Changing a minibinder against a Rhodococcus SRPBCC domain-containing protein

The target was an SRPBCC domain-containing protein from Rhodococcus, possibly just one domain of it.

Target sequence: MSDVLTQSITIATSPEEVWTLLTTLDAITGWYEEWDEIEHISSVESLKMDFTFRLKNHSKKQEVTCRVVEVDAPRRLSWNEYSDRGSGVRVSFVLAPDGAGSTVLTHSKRTIAAIDNY

Starting binder sequence: MTEKELQKEIQKLLKEAGVDVTVKVEGNPKLTEEERKALGNSDSPVYKVEFNNRKVLFRDFSPKQIAGIIKFFVER

Backbone model:
């Protein structure tokens, strides 16, 4: 079964400022779920197509390898998370101005084993 | 979690991170139509967090996630 988990947050700032939050690598573990460490696999500083990094949670002994699969700045960023079990999750962030000076950030996750990731 | 408990936890996390900002949290705030649509239908409570003339509206984010977002914007 393909499940989509979705959550939204409205931030009183521009999409470009929220995009900076999403694409600042050192900030990811501060706001993205319960990951406590990020390991850069790619040599570049910014999230772009095929950029690869690892997220770790030491308390739960969990890690995922992430590969960026969609960049449409400042509107949409997606990456695939792969665990050691082989199945993956597509993570998507969508930014939309709300018409009143704020940006709605929508975060979603879905299992990619059940869905074509094109 | 009550709005007071959430405010206390976010404030604690920001202090532990060395971020000097005061936050205010309101549970189940009045929302514009656009805000309500963006947050979707859910039984989860909506919170508003205000800091440095900014606000964040959310449901289903943890205090750690919100503190991390606040830290990012305060430190820029």
């Amino acid at each position: 079964m393909s499940d989509v988990l979705t959550q939204s947050i409205t931030i009183a700032t521009s999409p470009e400022e929220v995009w900076t939050l999403l694409t600042t690598l050192d900030a990811i573990t501060g706001w993205y779920e319960e990951w406590d460490e990020i390991e850069h696999i790619s040599s570049v500083e910014s999230l772009k197509m095929d950029f690869t990094f690892r997220l770790k949670n030491h308390s739960k002994k969990q890690e995922v390898t992430c590969r960026v699969v969609e960049v449409d700045a400042p509107r949409r960023l997606s990456w695939n998370e792969y665990s050691d079990r082989g199945s993956g999750v597509r993570v998507s962030f969508v930014l939309a101005p709300d018409g009143a000076g704020s940006t709605v950030l929508t975060h979603s996750k879905r299992t990619i084993a059940a869905i074509d990731n094109y | 979690m009550t709005e007071k408990e959430l405010q206390k936890e976010i404030q604690k996390l920001l202090k532990e991170a060395g971020v000097d900002v005061t936050v205010k949290v309101e549970g189940n705030p009045k929302l514009t139509e656009e805000e309500r649509k963006a947050l979707g239908n859910s039984d989860s409570p909506v919170y508003k967090v205000e800091f440095n003339n900014r606000k964040v509206l959310f449901r289903d984010f943890s205090p750690k996630q919100i503190a991390g977002i606040i830290k990012f914007f305060v430190e820029r």

All structures and effects on binding described here were computed, so they are plausible estimates rather than measurements.

The first step made the changes Val56Trp/Phe72Ile in the starting binder, which served as the working design. Val56, on the binder's third strand, had rested against target Ile9 and Ile11, while Phe72, on its third helix, had covered target Thr20, Leu21, Thr24 and Ala27. The variant was predicted to bind far worse and was dropped. It could not be placed reliably on the target. Tryptophan may have been too bulky for the valine's space, or isoleucine too small to replace the ring.

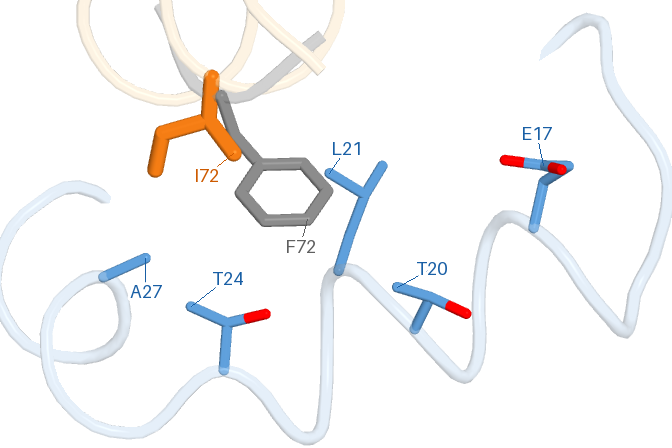
Phe72Ile near target Glu17, Thr20, Leu21, Thr24 and Ala27, with the old side chain gray, the new one orange and the target's residues blue. Each close-up shows one of several predicted models, with close polar atoms joined by dashes; a bond that most other predictions lack is treated as absent in the text.

The second step tried Leu57Tyr/Ile69Glu. Binder Leu57, on the third strand, had lain against target Thr10 and shared a backbone hydrogen bond with it. Ile69, on the binder's third helix, had touched target Leu21 and Trp31. The pair was predicted to be severely damaging and was not kept. No dependable bound arrangement emerged. Placing a charged glutamate among nonpolar side chains was a likely cost, although the tyrosine could also have contributed.

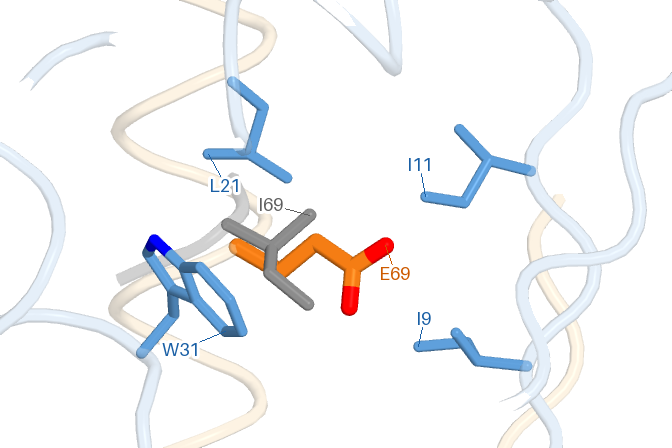
Ile69Glu, laid onto the earlier design's pose, with target Ile9, Ile11, Leu21 and Trp31.

Next came Leu57Phe/Phe61Leu, which put a ring on the binder strand beside target Thr10 and removed one from the following loop, where Phe61 had lain along target Gln7, Ser8 and Ile9. The modelled interaction got much weaker, so the working design stood. The variant's position on the target was uncertain. Both changes preserved hydrophobic character, which suggested that shape mattered at one or both sites.

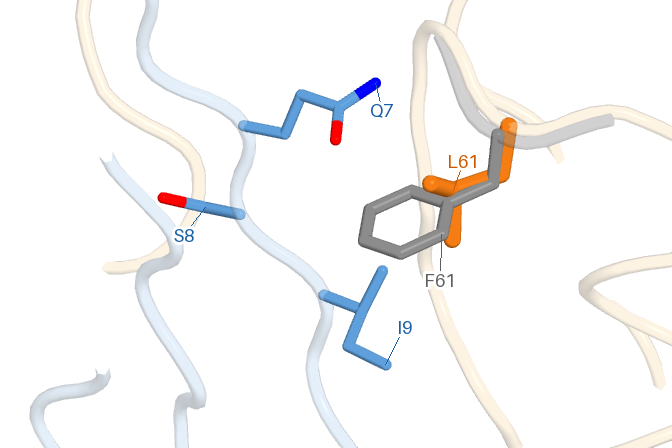
Phe61Leu beside target Gln7, Ser8 and Ile9.

The fourth step, Ile69Val, removed a single carbon from the binder helix residue that had met target Leu21 and Trp31. The result was expected to be a much weaker binder and was set aside. There was no trustworthy complex to inspect, but the loss belonged to this change alone. The shorter side chain may have left a gap at the interface or loosened the helix within the binder.

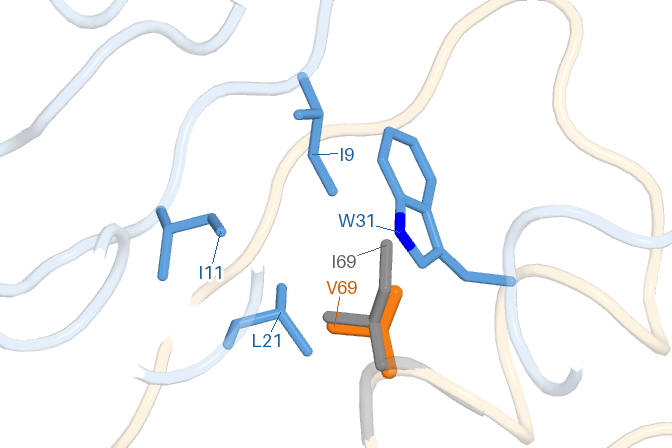
Ile69Val with target Ile9, Ile11, Leu21 and Trp31.

Lys55Met/Val56Trp then altered neighbours on the binder's third strand. Lys55 had made a backbone hydrogen bond with target Ala12, and Val56 had contacted target Ile9 and Ile11. This variant was predicted to bind far more weakly and was discarded. Its binding geometry remained unresolved. Methionine can make the same backbone bond as lysine, and both variants containing Trp56 had fared badly, so crowding by tryptophan was the simpler explanation, though neither step isolated it.

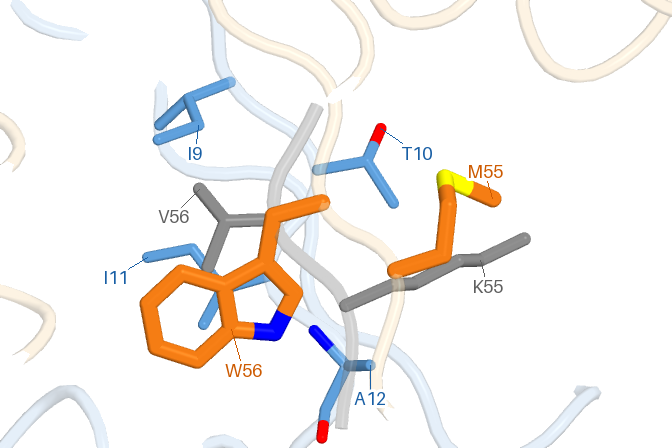
Lys55Met/Val56Trp alongside target Ile9, Thr10, Ile11 and Ala12.

The sixth step was Glu34Pro/Phe72Gly. Glu34, in the binder's second helix, had only grazed target Asp98, whereas binder Phe72 had spread over the patch around target Leu21 and Thr24. The design was predicted to bind worse and was not carried forward. It had no well-defined placement. Glycine removed the entire aromatic side chain, and both glycine and proline can destabilize helices, so lost packing and a disturbed fold were each plausible.

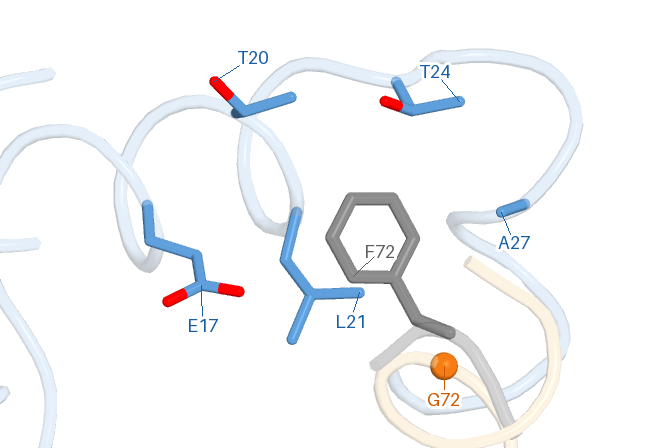
Phe72Gly with target Glu17, Thr20, Leu21, Thr24 and Ala27.

Ala38Ser added a hydroxyl group to a residue in the binder's second helix that had leaned on target Val104. The change was predicted to be tolerated, with no clear gain, and the working design kept alanine. Serine made only glancing contact with target Ser8, Thr10, Asp98 and Val104. This partly polar neighbourhood apparently accommodated either small side chain.

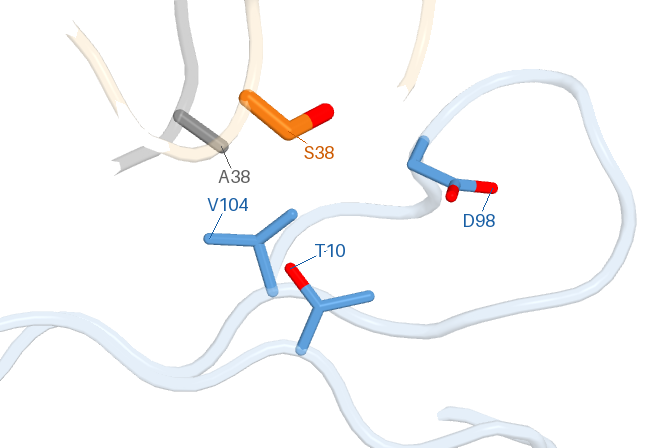
Ala38Ser near target Thr10, Asp98 and Val104.

The eighth step combined Leu57Tyr/Arg59Leu. Binder Leu57 had paired with target Thr10, and Arg59, in the loop just beyond it, had brushed target Gln7 and Ser8. The modelled interaction became far weaker, and neither change was retained. No reliable complex was obtained. Every variant with an aromatic residue at binder position 57 had now done poorly, hinting that a ring fitted badly there, but each had also carried a second change.

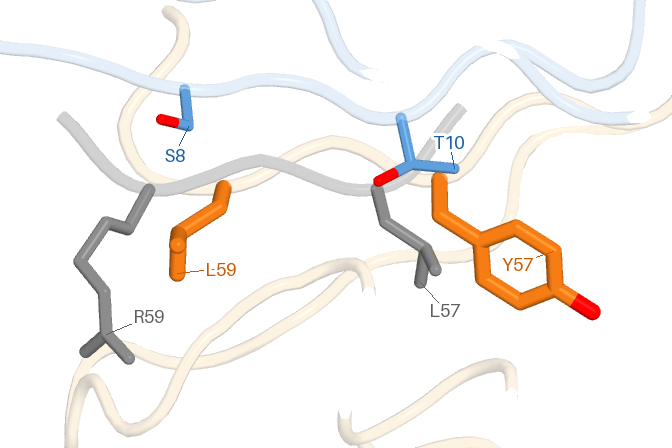
Leu57Tyr/Arg59Leu beside target Ser8 and Thr10.

The ninth step introduced Phe51Trp/Arg76Lys. Phe51, on the binder's second strand, had made no lasting contact with the target, and Arg76, at the binder's C terminus, had just reached target Thr20. The pair was predicted to be advantageous and entered the working design. Lys76 formed a salt bridge with target Glu17, Trp51 still had no consistent target partner, and binder Ile69 lost its contacts with target Leu21 and Trp31. The new charge pair was a plausible source of the gain, but an internal effect of the tryptophan could not be excluded.

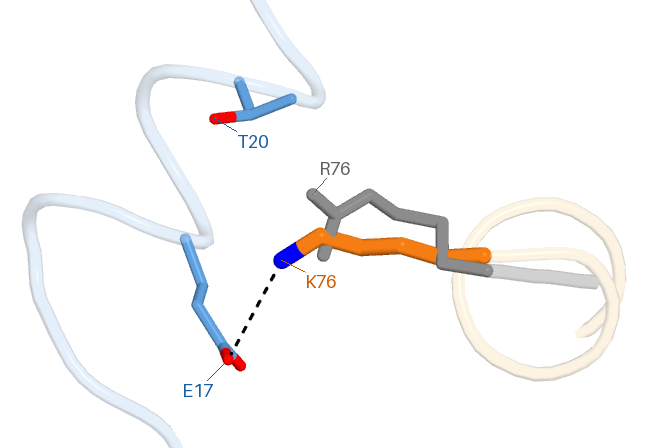
Arg76Lys with target Glu17 and Thr20.

On that background, Lys64Tyr/Phe73Met changed the binder's third helix. Lys64 had lightly touched target Thr29, Gly30, Glu34 and Trp35, while Phe73 had nestled among target Ile11, Thr13, Glu17 and Leu21. The variant was expected to be a far weaker binder and was rejected. Tyr64 hydrogen-bonded to the backbone of target Thr29 and lay against target Trp31, Glu33 and Glu34, but Met73 reached only target Ile11. Binder Arg54, Gln65 and Phe72 also lost interactions. The tyrosine's added contacts probably could not offset the loss of a well-seated ring.

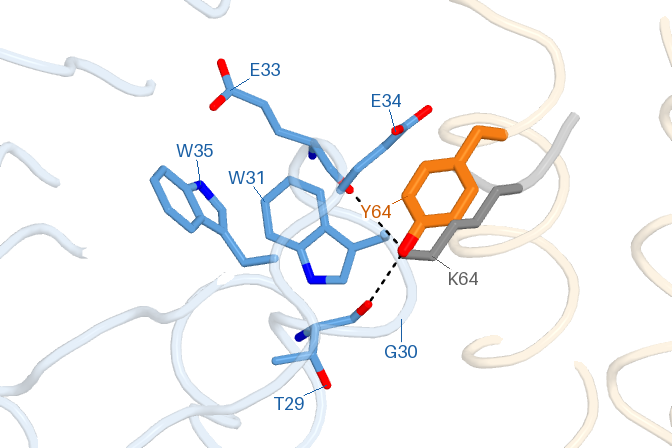
Lys64Tyr among target Thr29, Gly30, Trp31, Glu33, Glu34 and Trp35.

The eleventh step made Arg54Gln/Phe58Leu on the binder's third strand. Arg54 had formed a hydrogen bond with target Thr13 and a salt bridge with target Glu17, and Phe58 had pressed against target Ile9. Binding was predicted to be much worse, and the working design was unchanged. Gln54 merely skimmed target Ala12. Leu58 still met target Ile9, but binder Phe61 and Phe73 lost contact with target Ser8 and Glu17, respectively. The missing polar interactions, the smaller side chain at position 58, or both could have been responsible.

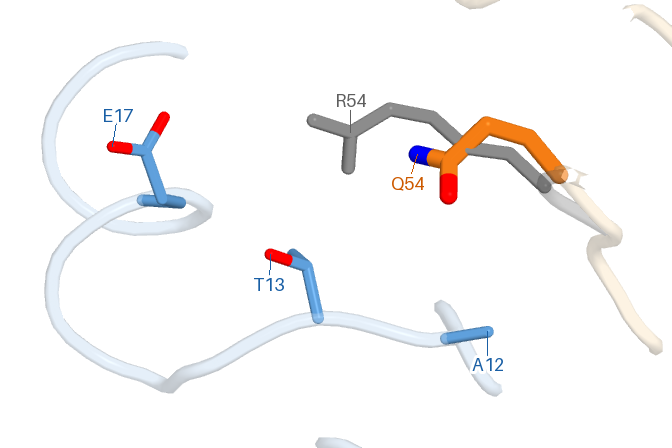
Arg54Gln near target Ala12, Thr13 and Glu17.

Arg54Asn/Ser62Arg replaced the same arginine, the partner of target Thr13 and Glu17, along with a binder loop serine that had scarcely reached target Glu34. The modelled interaction stayed about as strong, and the pair was not adopted. Asn54 only brushed target Ala12, but Arg62 made a salt bridge with target Glu34, and binder Ile69 regained contact with target Trp31. Either these gains compensated for losing Arg54, or Arg54 mattered little and Phe58Leu had caused much of the previous step's loss.

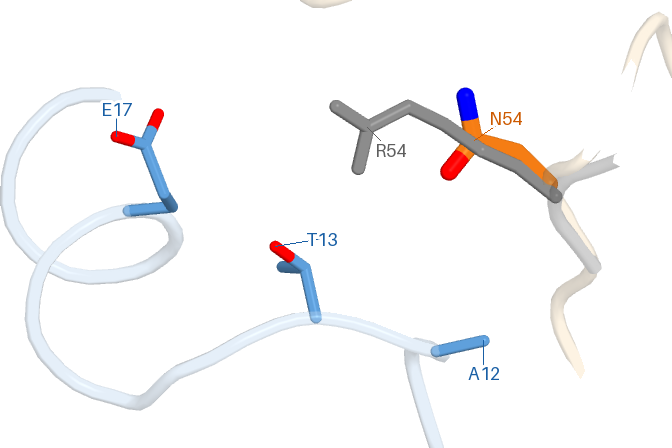
Arg54Asn near target Ala12, Thr13 and Glu17.

The thirteenth step, Val46Ala, trimmed a residue on the binder's second strand that had no persistent contact with the target. The variant was predicted to bind more weakly, so valine stayed. Alanine likewise had no regular target partner, but binder Ala38 lost its contact with target Val104 while binder Ile69 gained one with target Trp31. Altered packing inside the binder may have shifted its binding surface.

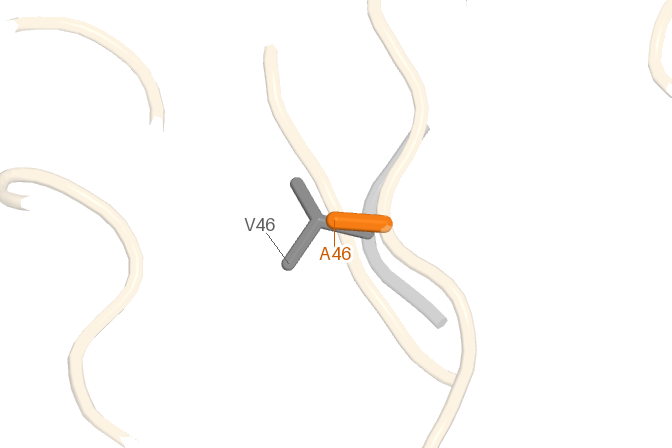
Val46Ala in the binder, with no target residue close enough to be drawn.

Lys55Arg exchanged one positive side chain for another where the binder's third strand had touched target Ala12 and hydrogen-bonded to its backbone. It was predicted to be tolerated without clear benefit, and lysine was retained. Arginine reproduced both interactions, as seemed reasonable for a similarly long side chain at a position bonded through the main chain.

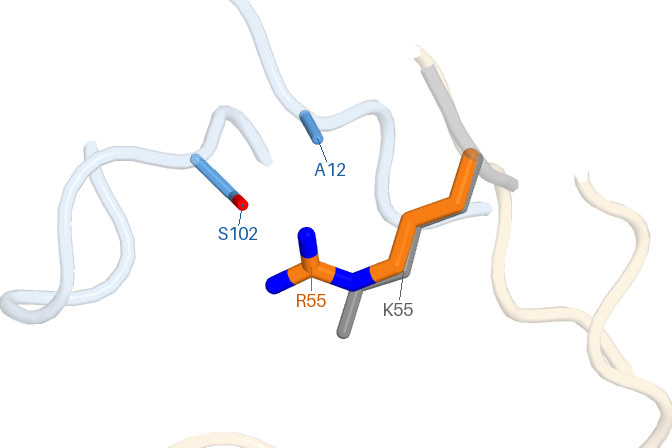
Lys55Arg with target Ala12 and Ser102.

The fifteenth step tried Leu39Arg/Lys76Tyr. Leu39, in the loop after the binder's second helix, had made slight contact with target Ser8, and Lys76 had held the salt bridge to target Glu17. The variant was predicted to bind more tightly and became the working design. Arg39 hydrogen-bonded to target Ser8, including its backbone, and to target Thr10, and lay against target Ile9. Tyr76 traded the salt bridge for contact with target Thr24. Elsewhere, binder Ile69 regained target Trp31, and binder Arg54 lost its bond to target Thr13. Arginine's reach and hydrogen-bond donors seemed suited to this hydroxyl-bearing strand, though this step alone could not apportion the credit.

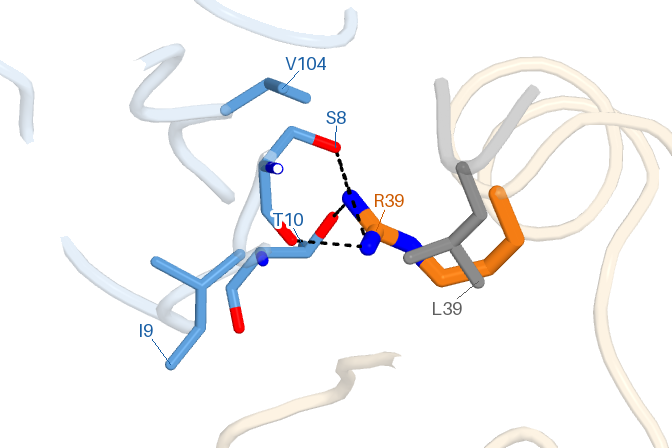
Leu39Arg beside target Ser8, Ile9, Thr10 and Val104.

Tyr76Lys then put lysine back at the binder's terminus, where tyrosine had rested on target Thr24. The modelled interaction got stronger, and the change was carried forward. Lys76 recovered the salt bridge with target Glu17 and touched target Thr20. Binder Glu34 and Ala38 gained contacts with target Ala100 and Asp98, respectively. Binder Arg39 shifted its packing from target Ile9 to Ser8 while giving up its bond to that serine's side chain, and binder Ile69 left target Trp31. Charge pairing apparently suited the terminus better than a ring. This design differed from the ninth step's only by Leu39Arg, which isolated that change as a predicted gain.

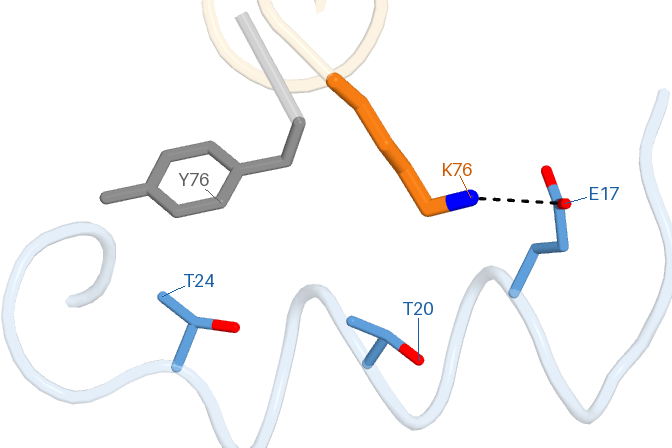
Tyr76Lys with target Glu17, Thr20 and Thr24.

The seventeenth step, Ile70Leu, moved a side-chain branch in the binder's third helix, at a site without sustained target contact. It was predicted to be highly damaging and was not kept. Leu70 made no stable target contact either. Binder Arg39 lost its backbone bond and packing with target Ser8, as well as its contact with target Val104, while binder Arg59, Asp60 and Ile69 gained interactions with target Ser8, Gln7 and Leu21, respectively. A change in internal packing may have repositioned the binder at the expense of Arg39.

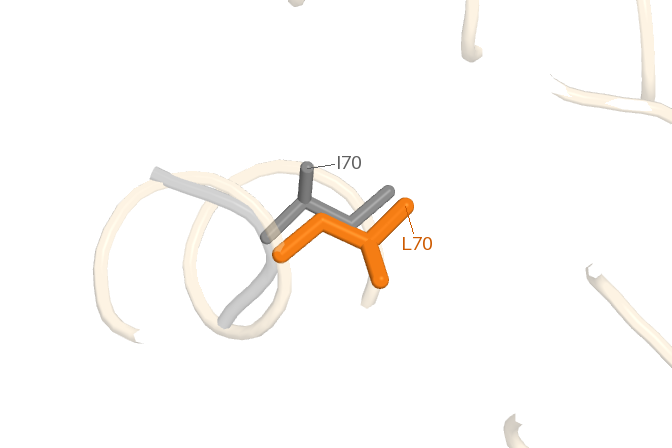
Ile70Leu in the binder, with no target residue near enough to be shown.

The best design overall came from the sixteenth step. It carried Leu39Arg/Phe51Trp/Arg76Lys, was predicted to bind far better than the starting binder, and had a confidently modelled interface.

Final binder sequence: MTEKELQKEIQKLLKEAGVDVTVKVEGNPKLTEEERKARGNSDSPVYKVEWNNRKVLFRDFSPKQIAGIIKFFVEK

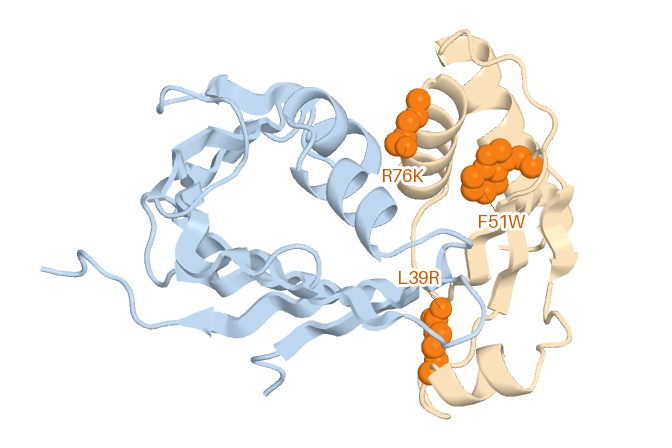
The whole final complex, with the target pale blue, the binder pale orange and the side chains that differ from the start as orange spheres.

Taken together, the predictions favored a binder strand that paired through the backbone at positions 55 and 57 with target Ala12 and Thr10. Around it they favored closely fitting hydrophobic residues: binder Val56, Leu57, Phe58 and Phe61 along the target strand from Gln7 to Ile11, and binder Phe72 and Phe73 around target Leu21. Polar contacts framed this core, with binder Arg39 reaching target Ser8 and Thr10, binder Lys76 pairing with target Glu17, and binder Arg54, Lys64 and Gln65 hydrogen-bonding to target Thr13, Thr29 and Trp31, respectively. Binder position 38 accepted alanine or serine, and position 55 lysine or arginine.

The predictions argued against aromatic rings at binder positions 56 and 57, a negative charge at 69, and replacing the phenylalanines at 58, 61, 72 and 73, although all of that evidence came from paired changes. Single changes more directly favored keeping binder Val46, Ile69 and Ile70, where even modest alterations of shape weakened predicted binding despite intermittent or absent contact with the target.